# Side-chain choices in a nanobody against a HicB-like antitoxin

The target was a protein from Pseudomonadota containing a HicB-like antitoxin domain, and the sequence used may represent a single domain. Its binding site consisted of a helical surface beside a short strand and loop.

Target sequence: MKFDPEAYTITIRKEEIDDEILYVGRVAEFPNISVFEEDFETARNLVIDAIKTLKNIADETHSEFPHPYLATSNEFRERASSFS

Starting nanobody (VHH, 119 residues): QLQLQESGPGLVKPSETLSLTCTVSGGSISLRLDAWGWIRQPPGKGLEWIGHIFIAGFTIYEPSLENRVTISVDTSKNQFSLKLSSVTAADTAVYYCARVTPDEPPSHRGQGTLVTVSS

In silico complex, binder last:
Amino acid sequence: MKFDPEAYTITIRKEEIDDEILYVGRVAEFPNISVFEEDFETARNLVIDAIKTLKNIADETHSEFPHPYLATSNEFRERASSFS
Amino acid sequence: QLQLQESGPGLVKPSETLSLTCTVSGGSISLRLDAWGWIRQPPGKGLEWIGHIFIAGFTIYEPSLENRVTISVDTSKNQFSLKLSSVTAADTAVYYCARVTPDEPPSHRGQGTLVTVSS
Repeated sequence: MKFDPEAYTITIRKEEIDDEILYVGRVAEFPNISVFEEDFETARNLVIDAIKTLKNIADETHSEFPHPYLATSNEFRERASSFS
Repeated sequence: QLQLQESGPGLVKPSETLSLTCTVSGGSISLRLDAWGWIRQPPGKGLEWIGHIFIAGFTIYEPSLENRVTISVDTSKNQFSLKLSSVTAADTAVYYCARVTPDEPPSHRGQGTLVTVSS
């Protein structure tokens, strides 16, 4: 599978932390990634860049790299069709 | 031109803490896109990842080392460090500090420093 950082499960969530509005970026497949930014697009871009950087580290050390989680929608679609 | 230089003791006794510093020159470590960290090469083996601190605010370690490793940054000195606790002979390796970015292969490494764990 070709590496695609946008295929990972990325969340950007607006939160109020200590009276400041921040956008919190996380990736389900990499629970240690967390970014806190004042701007949505900056948080998104930093998360994408973190995934790319981790891929570069894995390539240099010839390490396996986690795949994106399988899409949950296929499981929902299969269950939804059973209601017919 | 960006240069990284490892420093620290070359000999560490078993059960003690391995401590290294990387001094960065020709560039700043404060850029939000950069990750700074450590890799090592045990004798006769390939490169092993230790961990990287992401200036954006998180640190990620190789899972098998996670409970023994700490990476820290001192931006005022343009330095970052490695502490690896409870060392054994298996921790003998050449240690490299490195900068990794999202868009380029990791090409900025120090020359490496051999650390031997021995009585």

Residues are numbered sequentially along each chain, not by an antibody scheme. All structures and binding outcomes described here were predicted by computation, and none was measured in an experiment.

The helical part of the target site offered nonpolar L46, A50, L54 and I57, polar T53, N56 and T61, acidic D49 and E60, and basic K52. Next to it ran the loop N32 to S34 and the strand V35 to E37.

In the starting binder, F54, F58 and I60 of CDR2 covered the patch spanning helix, loop and strand, while W49, H52 and V100 gathered around target I57. Binder R32 formed a salt bridge with target E37, and binder R109 with target E60. Each design below was made from, and compared with, the best design up to that point, called the parent.

## 1. V100L

The CDR3 edit V100L was expected to reduce affinity sharply. The parent's valine rested against target T53 and I57, but with leucine the binder could not be placed reliably on the target. Leucine is longer and branches farther from the backbone, so its shape may have fitted poorly, although there were no dependable contacts to confirm this. Valine was retained.

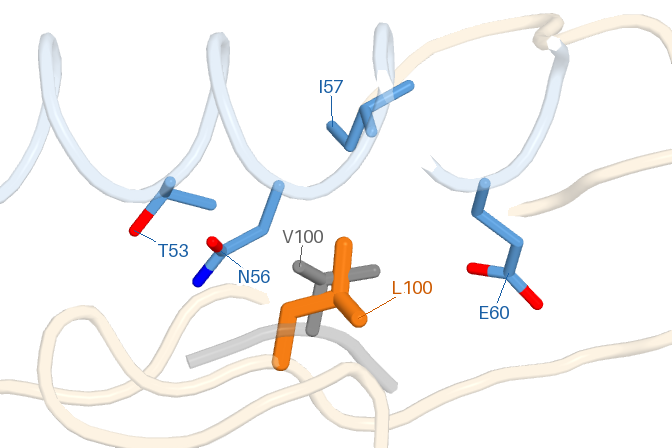
V100L beside target T53, N56, I57 and E60, with the old side chain in gray, the new one in orange and target residues in blue. Each close-up shows one of several predicted models, with close polar atoms joined by dashes; some don't hold up in repeat predictions, and the text doesn't count them.

## 2. T59D

In CDR2, T59D was expected to enhance affinity. Threonine had only grazed N32 in the target loop. Aspartate engaged that residue in a backbone hydrogen bond, and neighbouring binder F58 now lay against it too. Because no salt bridge appeared, the gain may have come from better seating of this stretch of CDR2 more than from the added charge. This design became the parent.

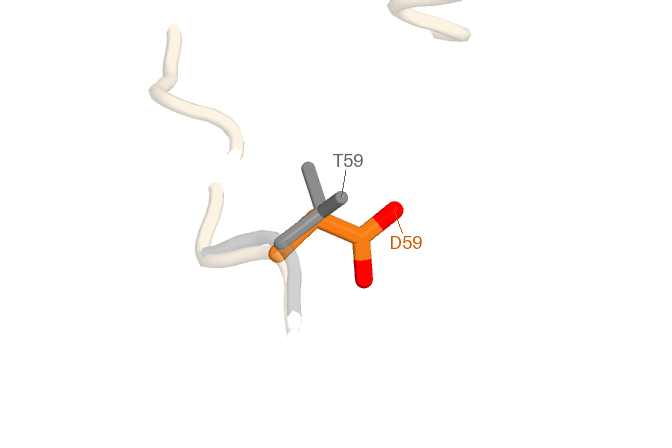
The T59D edit, with no target residue near enough to be drawn.

## 3. P102R

Predicted affinity fell with P102R in CDR3. Proline had rested on target D49 and K52. Arginine kept that packing and added a salt bridge with D49 and a backbone hydrogen bond to target T53, but it also brought its positive charge close to K52. Repulsion, perhaps together with the loss of proline's rigidity, apparently outweighed the new bonds. The edit was dropped.

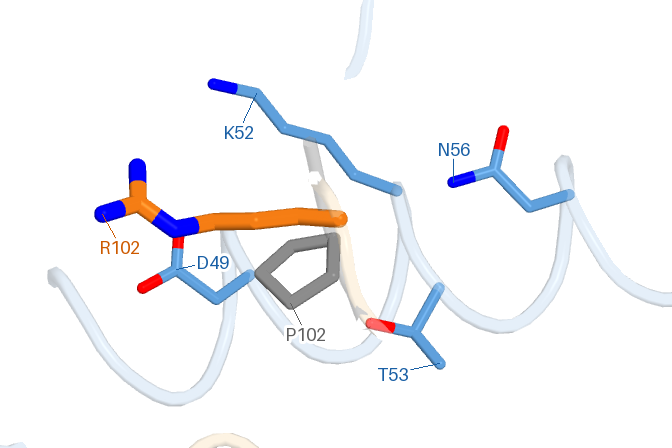
P102R with target D49, K52, T53 and N56.

## 4. L33R

L33R, an edit in CDR1, was expected to enhance affinity. Leucine had lain against target D49, offering only hydrocarbon to an acidic side chain. Arginine formed a salt bridge with it instead. Unlike the arginine at binder position 102, this one showed no close approach to target K52, which may explain why the same pairing paid off here. The new parent carried T59D and L33R.

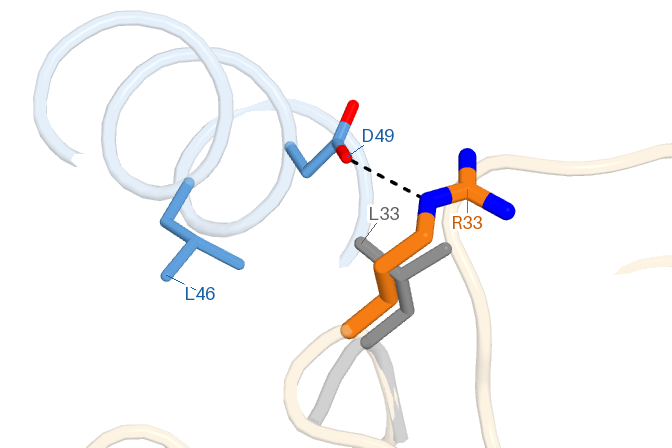
L33R next to target L46 and D49.

## 5. G57K

With G57K in CDR2, the expectation was reduced affinity. Glycine had made only glancing contact with target S34, whereas lysine packed against target V35, and binder L47 gained contact with target T61. These additions did not explain the decline. One possibility is that the CDR2 turn needed a backbone shape that glycine adopts more easily than other residues. The parent kept its glycine.

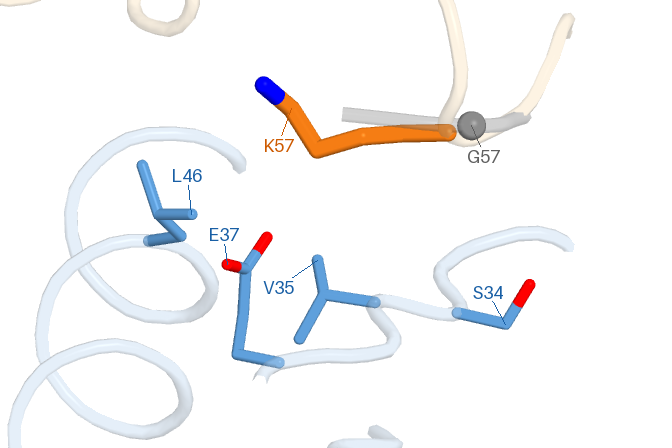
G57K among target S34, V35, E37 and L46.

## 6. T101Y

The design carrying T101Y in CDR3 was predicted to lose affinity. Both residues made a backbone hydrogen bond to target N56, so the ring added no contact of its own. Nearby, binder P102 gained a backbone hydrogen bond to N56 while binder P106 lost its packing there, and binder S107 bonded to target E60. The bulky ring may have nudged CDR3 into a less favourable arrangement. The edit was not kept.

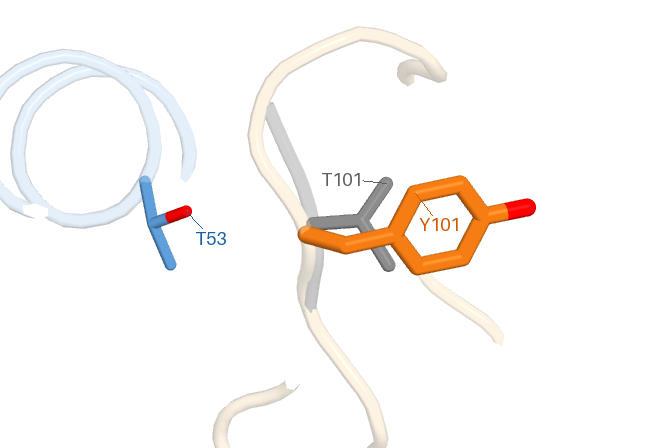
T101Y shown with target T53.

## 7. V100Y

V100Y was expected to leave affinity about the same. Where valine had touched target T53 and I57, tyrosine stretched across N56, I57 and E60 and hydrogen-bonded to E60. Binder L47 also met target T61, and binder S107 bonded to target E60. The broader contact brought no net benefit, so valine stayed. Tolerance of so large a ring did suggest that size alone had not been leucine's problem.

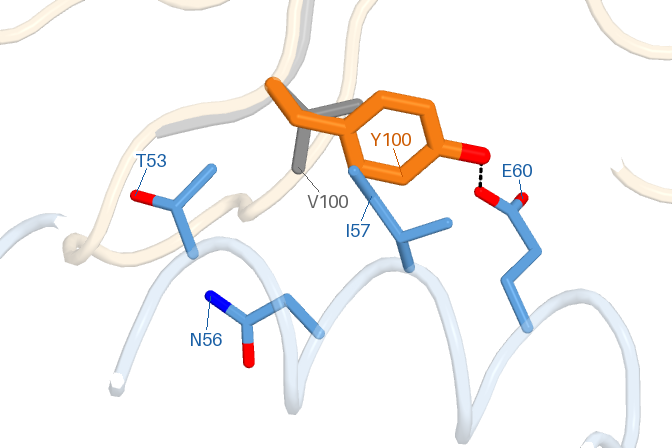
V100Y with target T53, N56, I57 and E60.

## 8. D103S

No real change in affinity was predicted for D103S in CDR3. Aspartate had merely brushed target N56, and serine made no lasting contact. Binder L47 and S107 picked up contacts with target T61 and E60, respectively, without evident benefit. The negative charge at this position seemed to matter little, and the parent was unchanged.

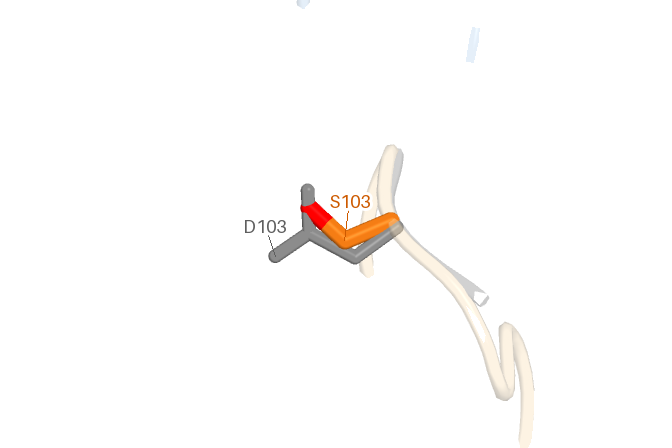
The D103S edit, with no target residue within drawing range.

## 9. P106E

Farther along CDR3, P106E was also expected to be neutral for affinity. Proline's packing against target N56 disappeared, and glutamate found no stable partner. Meanwhile, binder E104 gained a backbone hydrogen bond to target N56, and binder S107 a hydrogen bond to target E60. The loop may thus have traded one contact for others of similar worth. Proline was retained.

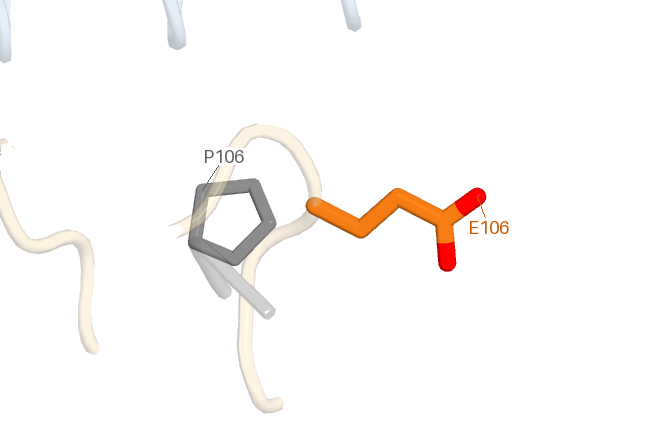
P106E, with the old binder laid onto the new pose and no target residue close enough to show.

## 10. R33Y

A large reduction in affinity was expected from R33Y in CDR1. Tyrosine packed against target L46 and D49, but the salt bridge to D49 was gone, and a hydrogen bond gained between binder S107 and target E60 did not compensate. Leucine and tyrosine could both touch this aspartate, yet both fared worse than arginine, which pointed to charge pairing as the useful property. Arginine remained in the parent.

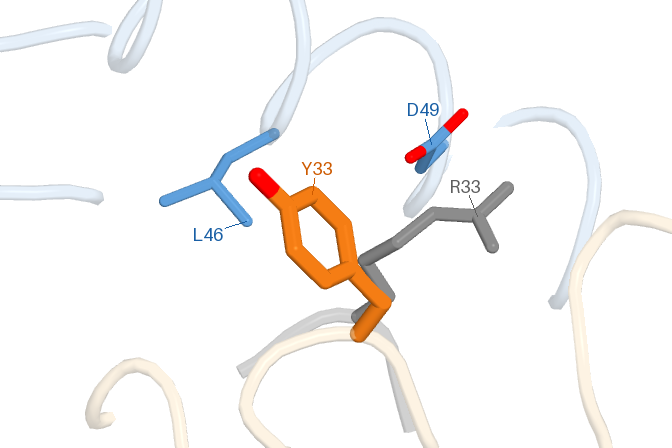
R33Y next to target L46 and D49.

## 11. A35G

The CDR1 edit A35G was expected to reduce affinity. Alanine had lightly touched target T53, whereas glycine had no consistent contact. Binder F54 lost its packing on target A50, although binder R33, A56 and S107 gained contacts with target D49, V35 and E60, respectively. The alanine methyl may have supported the surrounding binder surface, or glycine may have loosened the backbone. Alanine was kept.

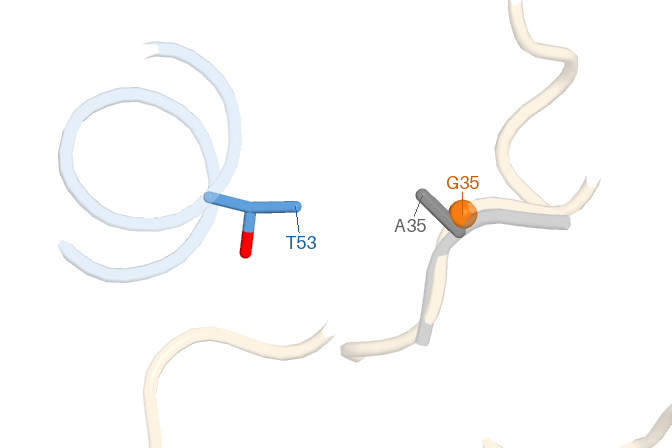
A35G shown with target T53.

## 12. F54K

Predicted affinity dropped steeply with F54K in CDR2. Phenylalanine had sat on A50, T53 and L54 of the target helix. Lysine instead packed against target E37 and formed a salt bridge with it, and the binder adopted a different pose. Burying a charge on a largely nonpolar patch is costly, so the edit probably removed an anchor of the original arrangement. The design was set aside.

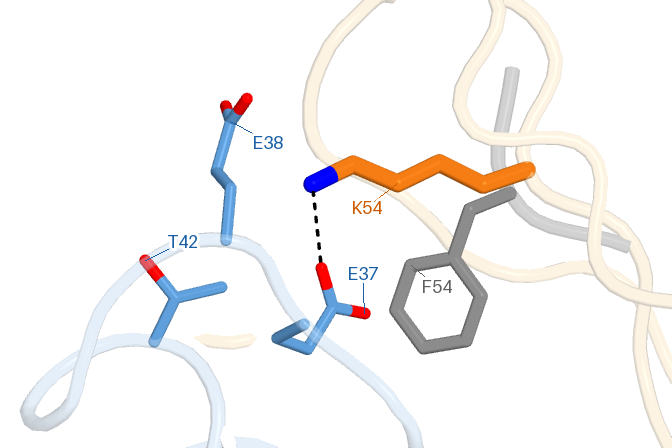
F54K with target E37, E38 and T42, the old binder laid onto the new pose.

## 13. D103Q

D103Q was expected neither to enhance nor to reduce affinity appreciably. The faint contact between aspartate and target N56 gave way to no persistent contact for glutamine, while binder S107 again bonded to target E60. Like the serine variant, this suggested that position 103 lay outside the working interface. The parent stood.

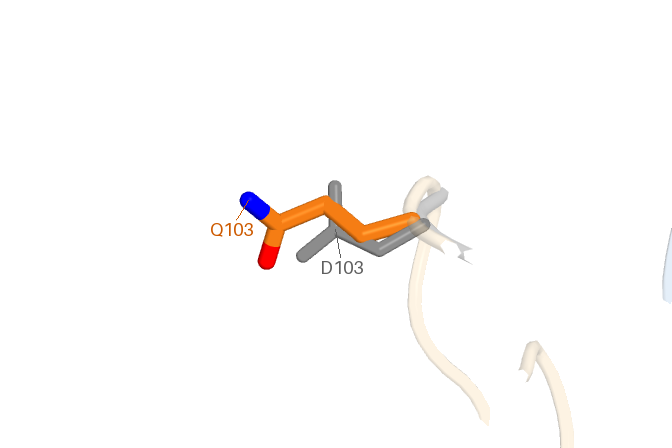
The D103Q edit, with no target residue near enough to appear.

## 14. V100H

The CDR3 edit V100H was expected to enhance affinity. Histidine gave up valine's packing on target T53, kept that on I57 and added a hydrogen bond to E60. Binder framework residues I39 and L47 settled against target T61, and binder S107 bonded to target E60.

A compact polar ring plausibly suited this boundary between nonpolar and acidic surface. The hydrogen bond could not be the whole explanation, since tyrosine had also made it without a gain. V100H joined T59D and L33R in the parent.

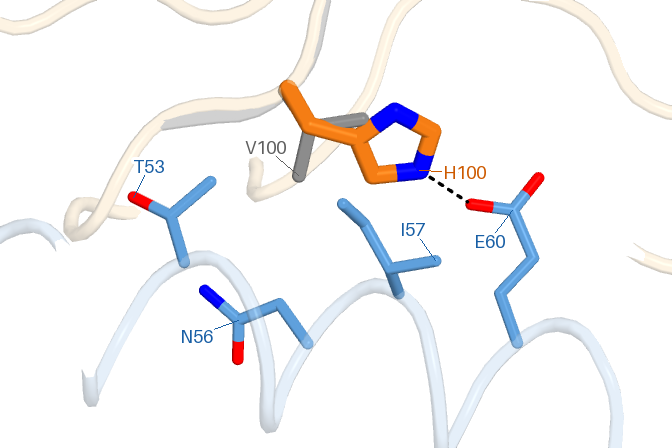
V100H with target T53, N56, I57 and E60.

## 15. F58W

For F58W in CDR2, expected affinity was essentially unchanged. Tryptophan preserved phenylalanine's packing on target N32, I33 and A50 and extended it to S34 and L54, but binder A56 lost contact with target L46. There was evidently room for a larger ring, though its extra reach may have been offset by the loss nearby. Phenylalanine stayed.

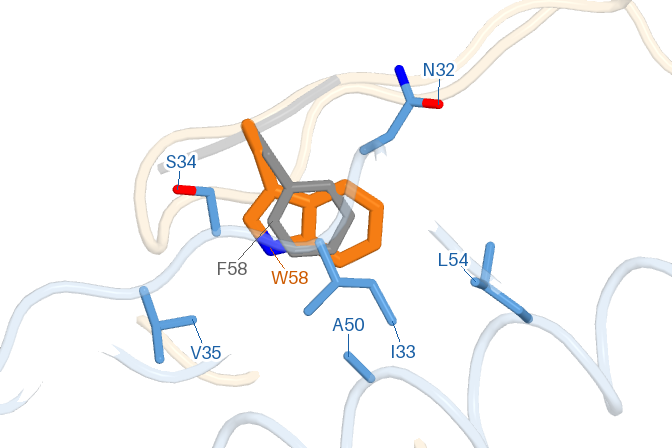
F58W among target N32, I33, S34, V35, A50 and L54.

## 16. H100N

H100N was predicted to roughly match the parent's affinity. Asparagine still packed on target I57 but lacked histidine's hydrogen bond to E60. Binder P102 and S107 gained backbone hydrogen bonds to target N56 and E60, respectively, while binder P106 lost its packing on N56. The direct bond from position 100 therefore seemed dispensable or replaceable, and what the two residues shared was polarity and moderate size. Histidine was carried forward.

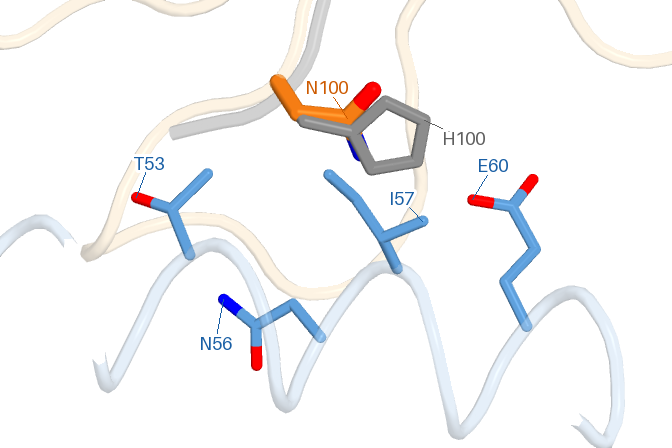
H100N with target T53, N56, I57 and E60.

## 17. F58Y

The edit F58Y was expected to make little difference to affinity. Tyrosine remained on target N32 and I33 and exchanged contact with A50 for S34, while binder A56 came away from target L46. Its hydroxyl formed no hydrogen bond with the target. The aromatic residues appeared largely interchangeable here, and the parent was left as it was.

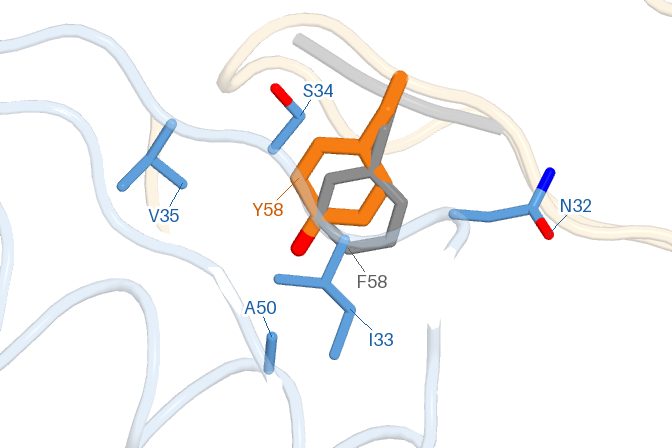
F58Y among target N32, I33, S34, V35 and A50.

## 18. F58S

At the same position, F58S was expected to reduce affinity. Serine hydrogen-bonded to the backbone of target N32 but gave up the ring's packing on N32, I33 and A50. Since tryptophan and tyrosine had both been tolerated, the likely requirement was a broad side chain lying against the target loop, which a small polar group could not replace. The edit was discarded.

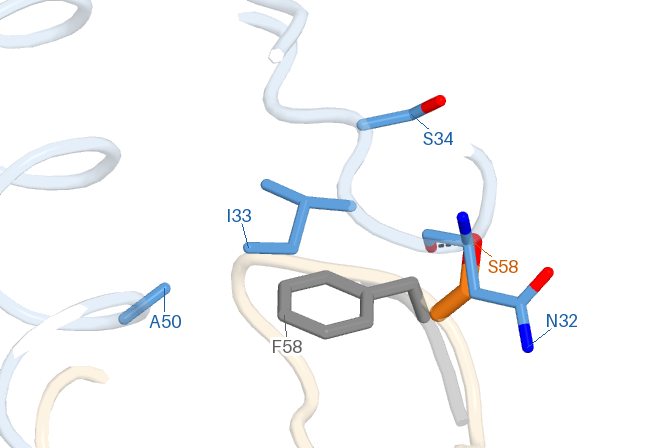
F58S with target N32, I33, S34 and A50.

## 19. D103S

Made this time in the parent containing H100, D103S again left predicted affinity about level. Aspartate and serine each only skimmed target N56, consistent with a side chain that contributed little to the interface. The edit was not adopted.

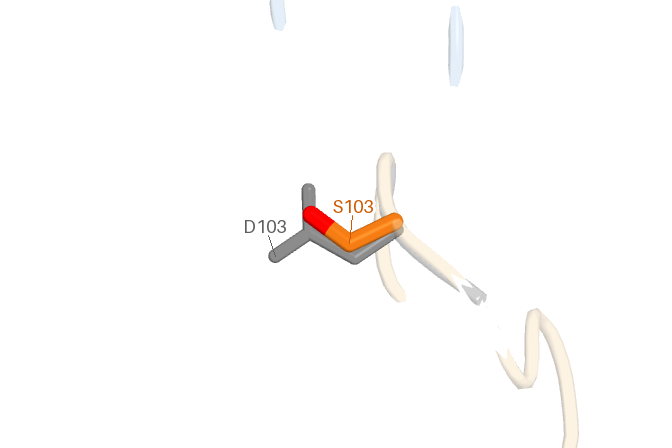
The D103S edit, with no target residue close enough to be drawn.

## The overall best design and what the target favoured

Design 14, carrying T59D, L33R and V100H, ranked best overall. Together these edits were expected to enhance affinity greatly over the start, and the interface was modelled with confidence.

Final sequence: QLQLQESGPGLVKPSETLSLTCTVSGGSISLRRDAWGWIRQPPGKGLEWIGHIFIAGFDIYEPSLENRVTISVDTSKNQFSLKLSSVTAADTAVYYCARHTPDEPPSHRGQGTLVTVSS

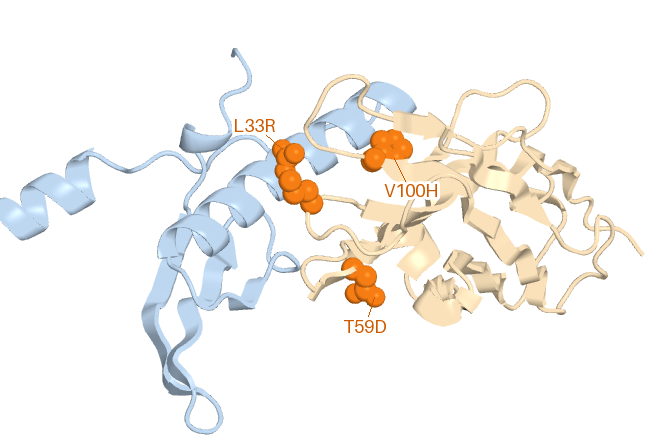
The whole final complex, with the target in pale blue, the binder in pale orange and the side chains that differ from the start as orange spheres.

The predictions favoured an aromatic centre in CDR2, with binder F54 on target A50, T53 and L54, and a ring at binder position 58, whether F, Y or W, against the target loop. Beside it, aspartate was preferred to threonine at position 59, where a backbone hydrogen bond engaged target N32. At binder position 100, near target I57 and E60, moderately sized polar histidine or asparagine did best.

Around this centre, the predictions favoured positive charge facing the target's acidic residues, most clearly binder R33 opposite D49. Binder R32 and R109 paired with target E37 and E60, and binder I39, L47, W49 and H52 covered the surface around target I57 and T61, though none of these positions was varied. Binder positions 103 and 106 tolerated the replacements tried.

The predictions weighed most heavily against leucine at binder position 100, tyrosine in place of R33 and lysine in place of F54. They also disfavoured arginine at 102, close to target K52, as well as tyrosine at 101, serine at 58, lysine at 57 and glycine at 35. On the whole, they rewarded keeping the aromatic packing and matching local charge more than simply adding contacts.